Designing an antibody Fv against aspartyl/glutamyl-tRNA amidotransferase subunit B

Bacterial target sequence: MKQITDSGAIESLVDEVLAANAANVAEFKAGKEKAFNALVGQVMKAAKGKANPQQVNDLLRKKLTD

Starting Fv, numbered sequentially along each chain: VH: EVQLVESGGGLVQPKGSLKLSCAASGFTFSKYYMNWVRQAPGKGLEWVARIRVKALDYATYYADSVKDRFTISRDDSQSMLYLQMNNLKTEDTAMYYCVRINNTTVGGIYTLYFDYWGQGTLVTVSA VL: DIQMTQSTSSLSASLGDRVTISCRASQDDGLGVNWYQQKPDGTVKVLIYYADYLASGVPSRFSGSGSGTDYSLTISNLEQEDIATYFCQQGDDVPITFGGGTKLEIK

The predicted pose of the binder on its target:
Amino acid sequence: MKQITDSGAIESLVDEVLAANAANVAEFKAGKEKAFNALVGQVMKAAKGKANPQQVNDLLRKKLTD
Amino acid sequence: EVQLVESGGGLVQPKGSLKLSCAASGFTFSKYYMNWVRQAPGKGLEWVARIRVKALDYATYYADSVKDRFTISRDDSQSMLYLQMNNLKTEDTAMYYCVRINNTTVGGIYTLYFDYWGQGTLVTVSA
Amino acid sequence: DIQMTQSTSSLSASLGDRVTISCRASQDDGLGVNWYQQKPDGTVKVLIYYADYLASGVPSRFSGSGSGTDYSLTISNLEQEDIATYFCQQGDDVPITFGGGTKLEIK
């Protein structure tokens, strides 16, 4: 299975997941750090397992905390 | 080199107030959650407060033992962390550590740990 | 809230020994625990994060293990500089809780 390596493609998936998962984003913003892992799972699902998990985590962290 | 230097500790009477400072250097302070952790003499470590980053509205969290008496704050332009302590009690006597949170991904799991600790500043609350 | 219990408050061992320090969480929150070393002068550093990942610069004689509610820290080939108090801590969500600590002495 080939990984998606285009950072723009991964970033688009991350943006879609953040928009579609307002409840998990709200929990994370309310202080529930574990809600972050739920968001990672949704991005991996959207990528059909073809995204690098570390890259997904890094982008989500950046989008949520930068 | 990451450095965290606490100051502002001292002797204070019960019901008094004290403000602790922590000067941070060697990293981009604004990117990190910051915490205070304390240790009473001869006792273990107790988490006191956390402050998040600007993107998370600088949200704050407190241990029940200090809620409504302590206020954590930060000044990202000066790389300073603060702890305002009001209505102090003898049980607040402790070494107070400024602590940085590192976040990382391990096996696809987001996790947090306290990666750098200051040397501490001693607060003594005694009549 | 999760309570972290270190049932052994102090232990003595000889140089070169292998020692194991235990930590139990009152419930499994799906996360590993972190381990910290506090030297006699009060300085604190992280040793292990997420149960068994070695922090940068920590000697390989330190290792962590465990899952669920039961965790341990192992020090192989004990050295003089390992005299310290060791704390476990549950991971991410506030309130953050530490074990009561285990003081290690060289006999």

All structures and binding changes here are computational predictions, not experimental observations.

Problem. VH R50 grazes target E33. VH R52 (CDR-H2) forms a salt bridge with E33, contacts G31 and hydrogen-bonds to the F28 and K29 backbone. VL D93 (CDR-L3) hydrogen-bonds to the target backbone at E33 and K34. How does a variant with VH R50I, VH R52Y and VL D93N compare with the start?

Solution. It ranks far lower, and its position on the target is uncertain. Both positive charges near E33 are gone, a plausible cause, though no substitution is isolated. The start remains the current lead.

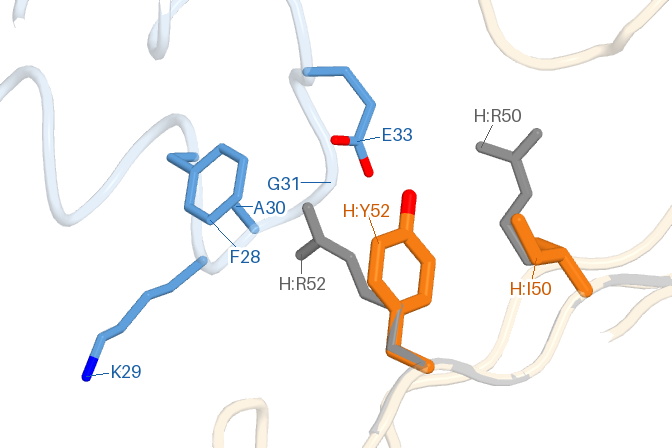
VH R52Y and R50I on the earlier design's pose near target F28, K29 and E33, with old side chains gray, new ones orange and target residues blue. In every panel, a dashed line is a polar contact in that particular model; only those that persist from model to model count as bonds in the text.

Problem. VH R52Y is now paired with two CDR-H3 substitutions: N103R, at a residue touching target R61, and F114L, at one without steady contact. What happens?

Solution. The predicted effect is strongly negative, with no reliable binding arrangement. Tyrosine cannot reproduce the salt bridge to target E33, and the new arginine may also repel R61.

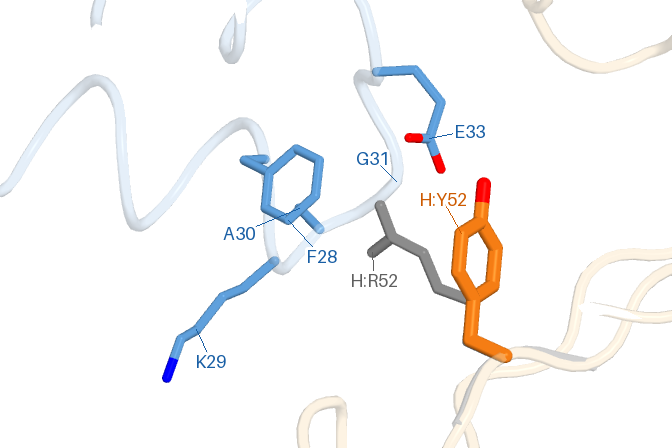
VH R52Y on the earlier design's pose, beside target F28, K29, G31 and E33.

Problem. VH L56 (CDR-H2) rests against target F28 and K29. VH Y110 (CDR-H3) touches F36 and R61, and its backbone hydrogen-bonds to N37. What follows from VH R52P, L56V and Y110F?

Solution. The variant underperforms badly in silico and cannot be placed with confidence. Proline removes the charge and hydrogen-bond donors of VH R52, which may obscure any effect of the milder substitutions.

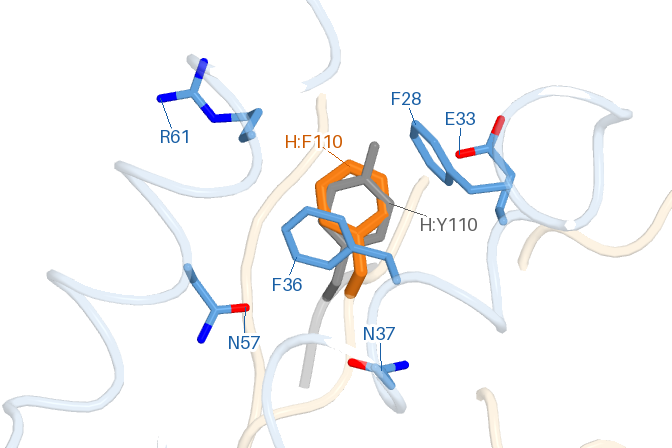
VH Y110F on the earlier design's pose, near target F36, N37 and R61.

Problem. VH Y33 (CDR-H1) lies against target E33 and hydrogen-bonds to it. VH R50 brushes E33, and VL D29 (CDR-L1) brushes target K34. How do VH Y33S, VH R50F and VL D29V fare together?

Solution. They rank much lower, leaving no trustworthy model of the complex. Serine is probably too short to replace tyrosine's bond, while the other substitutions remove charges complementary to the target.

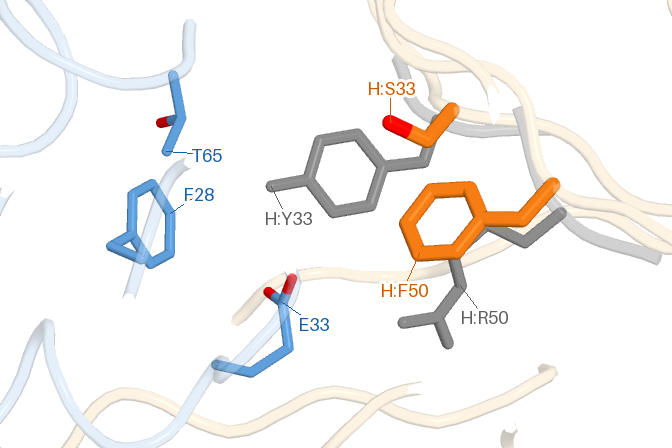
VH Y33S and R50F with target F28, E33 and T65.

Problem. VH Y110 contacts target F36, N37 and R61, while VL D92 (CDR-L3) sits against target E33. What is the effect of VH Y110H with VL D92L?

Solution. The predicted effect is positive, and this variant becomes the current lead. VH H110 keeps the F36 contact and backbone bond to N37, and adds hydrogen bonds to E33 and R61. VL L92 touches both E33 and K34. Histidine can donate and accept hydrogen bonds, which likely suits a site between opposite charges, and leucine removes an acid from beside an acid. Either or both could explain the gain.

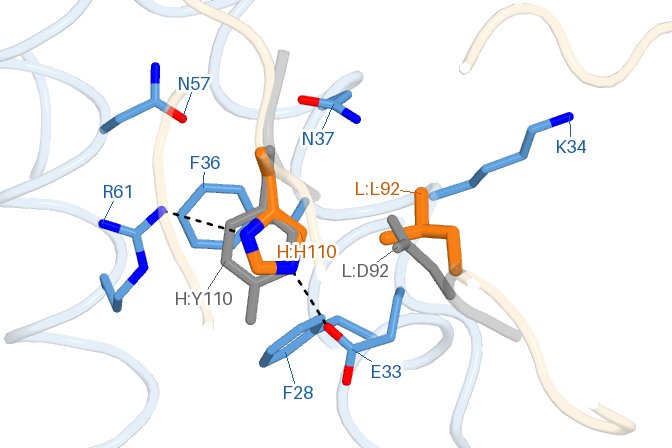
VH Y110H and VL D92L among target E33, K34, F36, N37 and R61.

Problem. VH R50 lightly touches target E33, and the backbone of VH G108 (CDR-H3) hydrogen-bonds to target N57. Does the current lead benefit from VH R50E and G108E?

Solution. No: the variant ranks far lower, with its placement unresolved. Glutamate at VH 50 may repel target E33, and a side chain at VH 108 may crowd or reshape the loop.

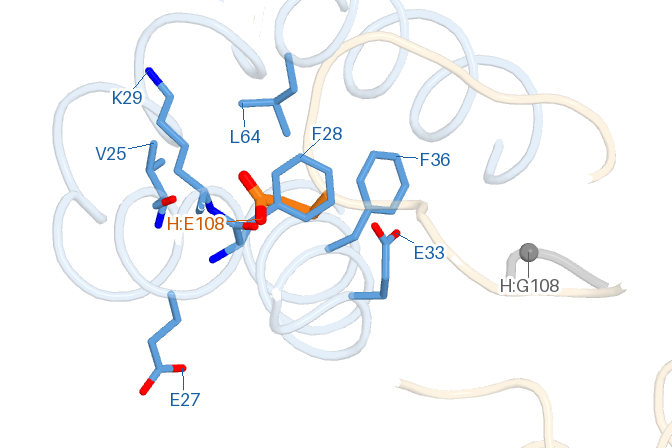
VH G108E on the earlier design's pose, with target F28, K29, E33, F36 and L64.

Problem. In CDR-H3, VH N103 contacts target R61, VH T104 only grazes it, and VH F114 has no steady contact. How do VH N103K, T104G and F114L perform?

Solution. The variant outperforms the current lead in silico and replaces it. VH K103 still touches R61, the VH G104 backbone hydrogen-bonds to R61, and VH T105 gains a bond to target Q54. VH L114 stays off the target. Glycine's flexibility may help the loop settle against this helix, but the credit cannot be divided.

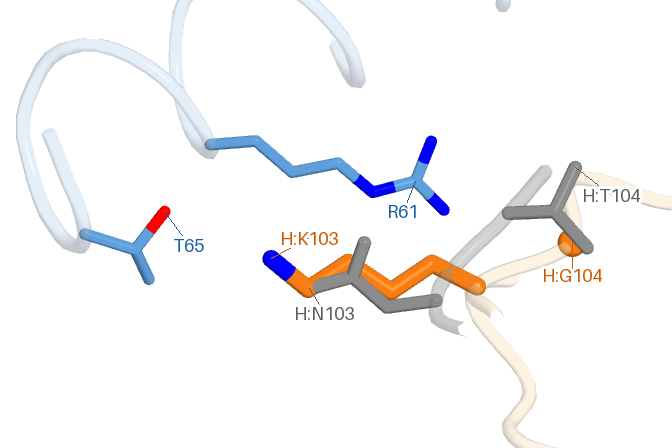
VH N103K and T104G beside target R61 and T65.

Problem. VH A55 (CDR-H2) touches target T65 and D66. VH T105 hydrogen-bonds to target Q54 and R61 and contacts N57. VL L92 lies against target E33 and K34. What do VH A55G, VH T105A and VL L92K do?

Solution. Their predicted effect is sharply negative, and the model finds no dependable fit. Alanine lacks threonine's hydroxyl, glycine offers less surface, and lysine brings a like charge toward target K34. Each could contribute.

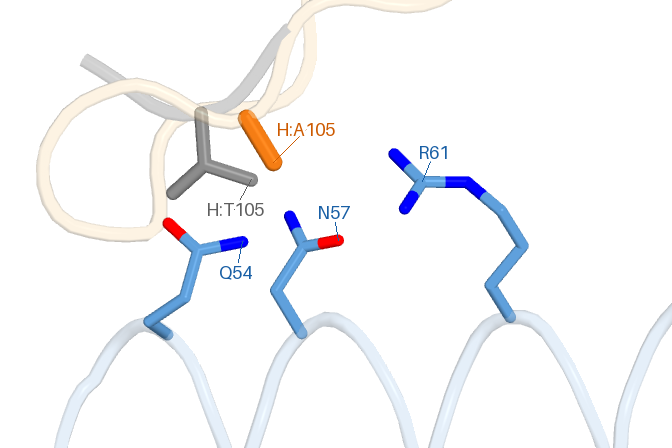
VH T105A with target Q54, N57 and R61.

Problem. VH L56 contacts target F28, and VH I109 (CDR-H3) skims target N37 and N57. How does exchanging isomers, through VH L56I and I109L, affect the ranking?

Solution. The variant ranks far lower. VH I56 touches F28 and K29, and VH L109 touches N37. Framework residue VH Y61 gains a bond to the target A30 backbone, while VH T105 trades its Q54 bond for one to N57. These contacts do not explain so large a drop.

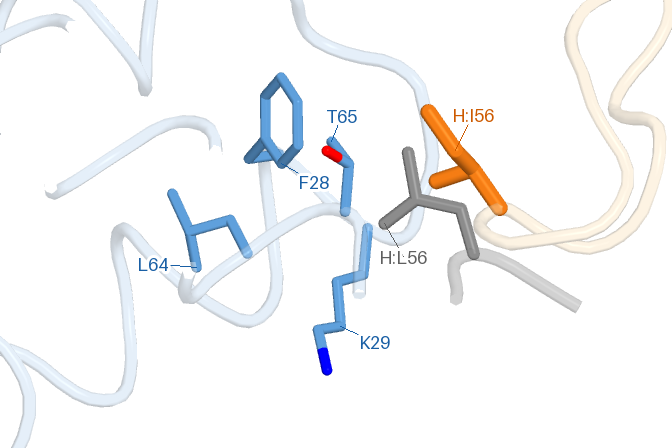
VH L56I near target F28, K29, L64 and T65.

Problem. VH V53 (CDR-H2) just reaches target T65. VH T105 hydrogen-bonds to target Q54 and R61, and VH H110 to E33 and R61. What comes of VH V53Y, T105V and H110E?

Solution. The combination underperforms heavily in silico. VH Y53 contacts T65, and VH E110 forms a salt bridge with R61 but also approaches the negative E33. VH V105 keeps contact without hydrogen bonds, VH G104 loses its R61 bond, and VH K103 sits near that like charge. Repulsion and lost bonds probably outweigh the salt bridge.

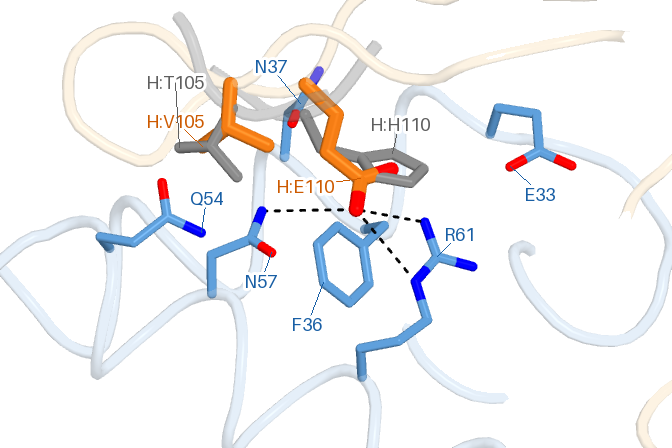
VH H110E and T105V with target E33, Q54, N57 and R61.

Problem. VH L56 touches target F28, the VH G104 backbone bonds to target R61, and VL D93 bonds to the target backbone at E33 and K34. How do VH L56M, VH G104K and VL D93N compare with the current lead?

Solution. They rank much lower, and no arrangement is convincing. Lysine may restrict the loop and repel R61. Neutral asparagine may also accept backbone hydrogen bonds less well than aspartate.

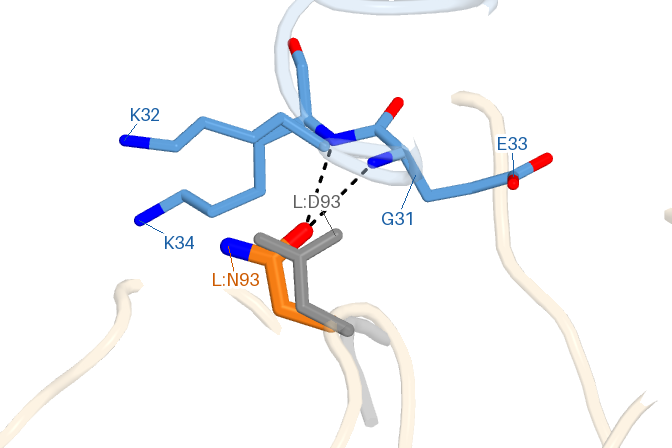
VL D93N beside target G31, K32, E33 and K34.

Problem. VH V53 grazes target T65, and VL L92 contacts target E33 and K34. What happens with the larger side chains of VH V53I and VL L92F?

Solution. The predicted effect is strongly negative. Both keep the same partners, VH Y61 adds contact with target A30, and VH K103 lies near the like-charged target R61. The extra bulk may fit poorly, but the contacts offer no clear cause.

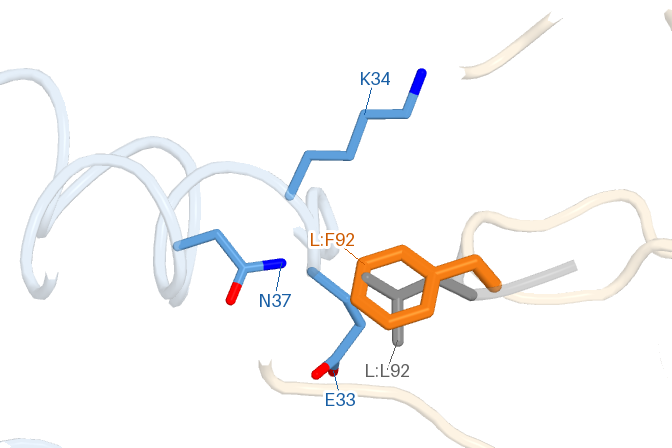
VL L92F with target E33, K34 and N37.

Problem. In CDR-H3, VH V106 has no steady contact and VH L112 lies against target E33. VL D29 only brushes target K34. What results from VH V106P, VH L112I and VL D29E?

Solution. This variant ranks higher and becomes the current lead. VL E29 contacts K34 and forms a salt bridge, probably because glutamate reaches farther than aspartate. VH I112 retains the E33 contact, and VH P106, still off the target, may stiffen the loop. The salt bridge is the clearest change, though it is not tested alone.

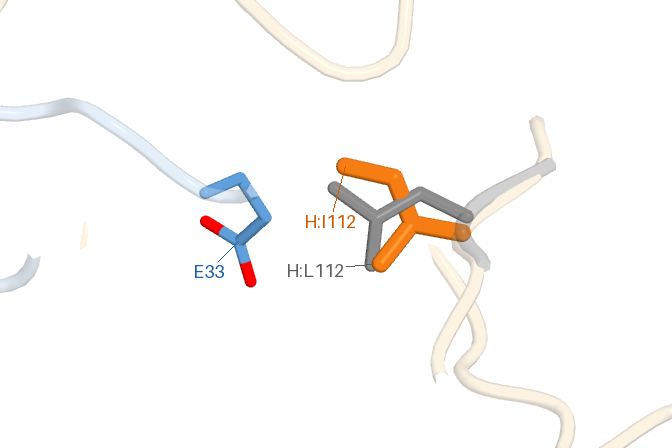
VH L112I beside target E33.

Problem. VH R52 pairs with target E33 and bonds to the F28 and K29 backbone, while VL D93 bonds to the target backbone at E33 and K34. How do VH R52W and VL D93W perform?

Solution. They underperform by a wide margin in silico, leaving the binding geometry in doubt. Bulky, uncharged tryptophan is unlikely to reproduce either set of polar interactions.

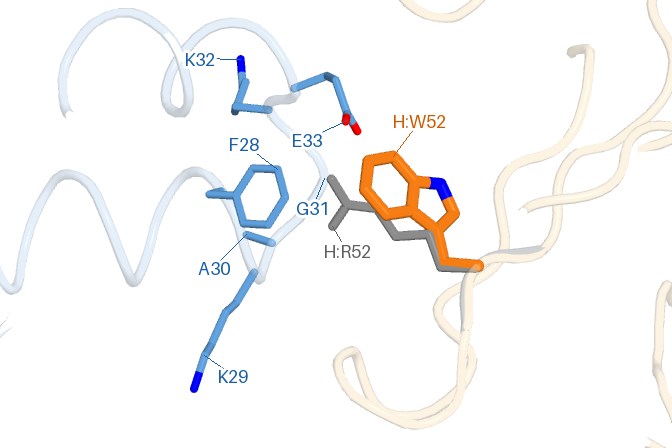
VH R52W on the earlier design's pose, near target F28, K29, G31 and E33.

Problem. VH V53 grazes target T65, VH L56 rests against F28 and K29, and VH T111 (CDR-H3) skims R61. What is the effect of VH V53I, L56T and T111S?

Solution. The variant ranks far lower. VH I53 contacts T65 and VH Y61 gains contacts at target A30 and G31. However, VH T56 only brushes F28 and L64, VH S111 loses steady contact, and VH Y33 no longer lies against E33. Looser packing may contribute, although larger replacements at VH 56 also appear in lower-ranked variants.

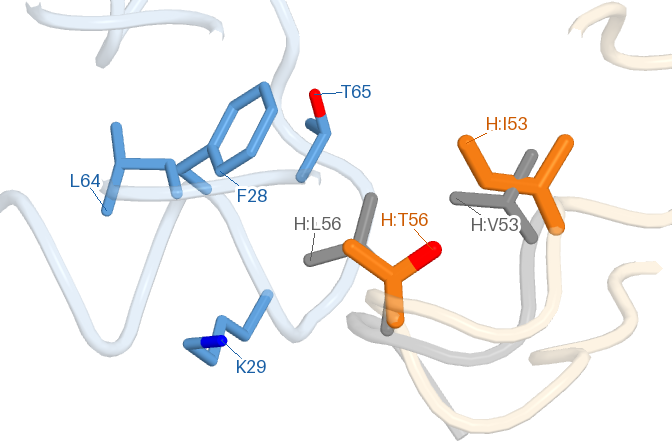
VH L56T and V53I with target F28, K29, L64 and T65.

Problem. VH K31 (CDR-H1) grazes target D66, VH Y33 hydrogen-bonds to target E33, and VH T105 bonds to Q54 and R61. How do VH K31I, Y33D and T105R fare?

Solution. The predicted effect is large and negative. VH R105 bonds to Q54 and gains a salt bridge with target D58, but lacks the R61 bond. VH I31 loses contact, and VH D33 puts a negative charge beside E33. VH R52 loses its F28 bond and G31 contact, and VH I112 leaves E33. Disruption around E33 likely outweighs the new salt bridge.

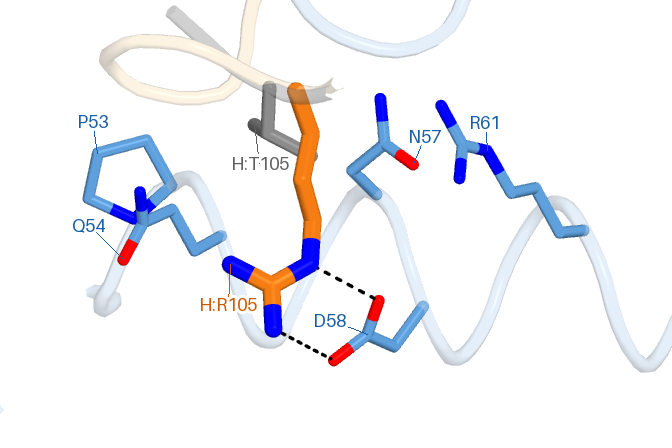
VH T105R with target Q54, N57, D58 and R61.

The best design carries VH N103K, T104G, V106P, Y110H, L112I and F114L, with VL D29E and D92L. It ranks far higher than the start, and its interface is predicted with confidence.

Final sequence: VH: EVQLVESGGGLVQPKGSLKLSCAASGFTFSKYYMNWVRQAPGKGLEWVARIRVKALDYATYYADSVKDRFTISRDDSQSMLYLQMNNLKTEDTAMYYCVRINKGTPGGIHTIYLDYWGQGTLVTVSA VL: DIQMTQSTSSLSASLGDRVTISCRASQDEGLGVNWYQQKPDGTVKVLIYYADYLASGVPSRFSGSGSGTDYSLTISNLEQEDIATYFCQQGLDVPITFGGGTKLEIK

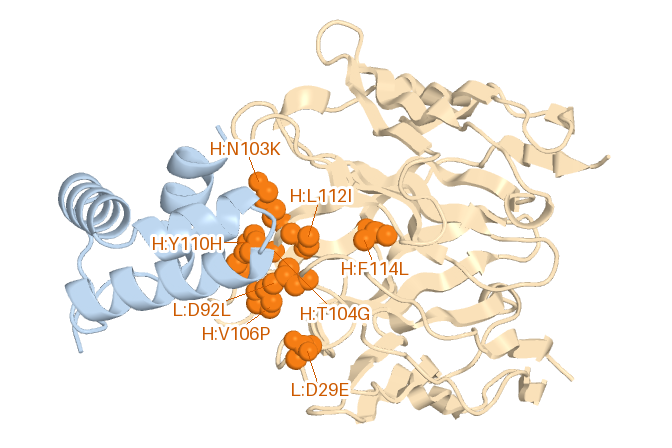
The final complex, with the target pale blue, the binder pale orange and side chains that differ from the start as orange spheres.

The predictions favor surrounding target E33 with a positive charge at VH R52, hydrogen-bonding rings at VH Y33 and H110, and aliphatic side chains at VH I112 and VL L92. Around target K34, they favor acids: VL E29 for a salt bridge and VL D93 for backbone bonds. Along the helix bearing target Q54, N57 and R61, they favor glycines at VH 104 and 108 and a small hydroxyl side chain at VH T105, with VH K103 reaching target T65. Leucine at VH 56 covers target F28 and K29.

Because substitutions come in groups, these preferences remain inferences. The predictions argue against placing acids beside target E33, replacing VH R50, R52 or VL D93, reshaping VH V53 or L56, and gaining a salt bridge at the cost of established hydrogen bonds.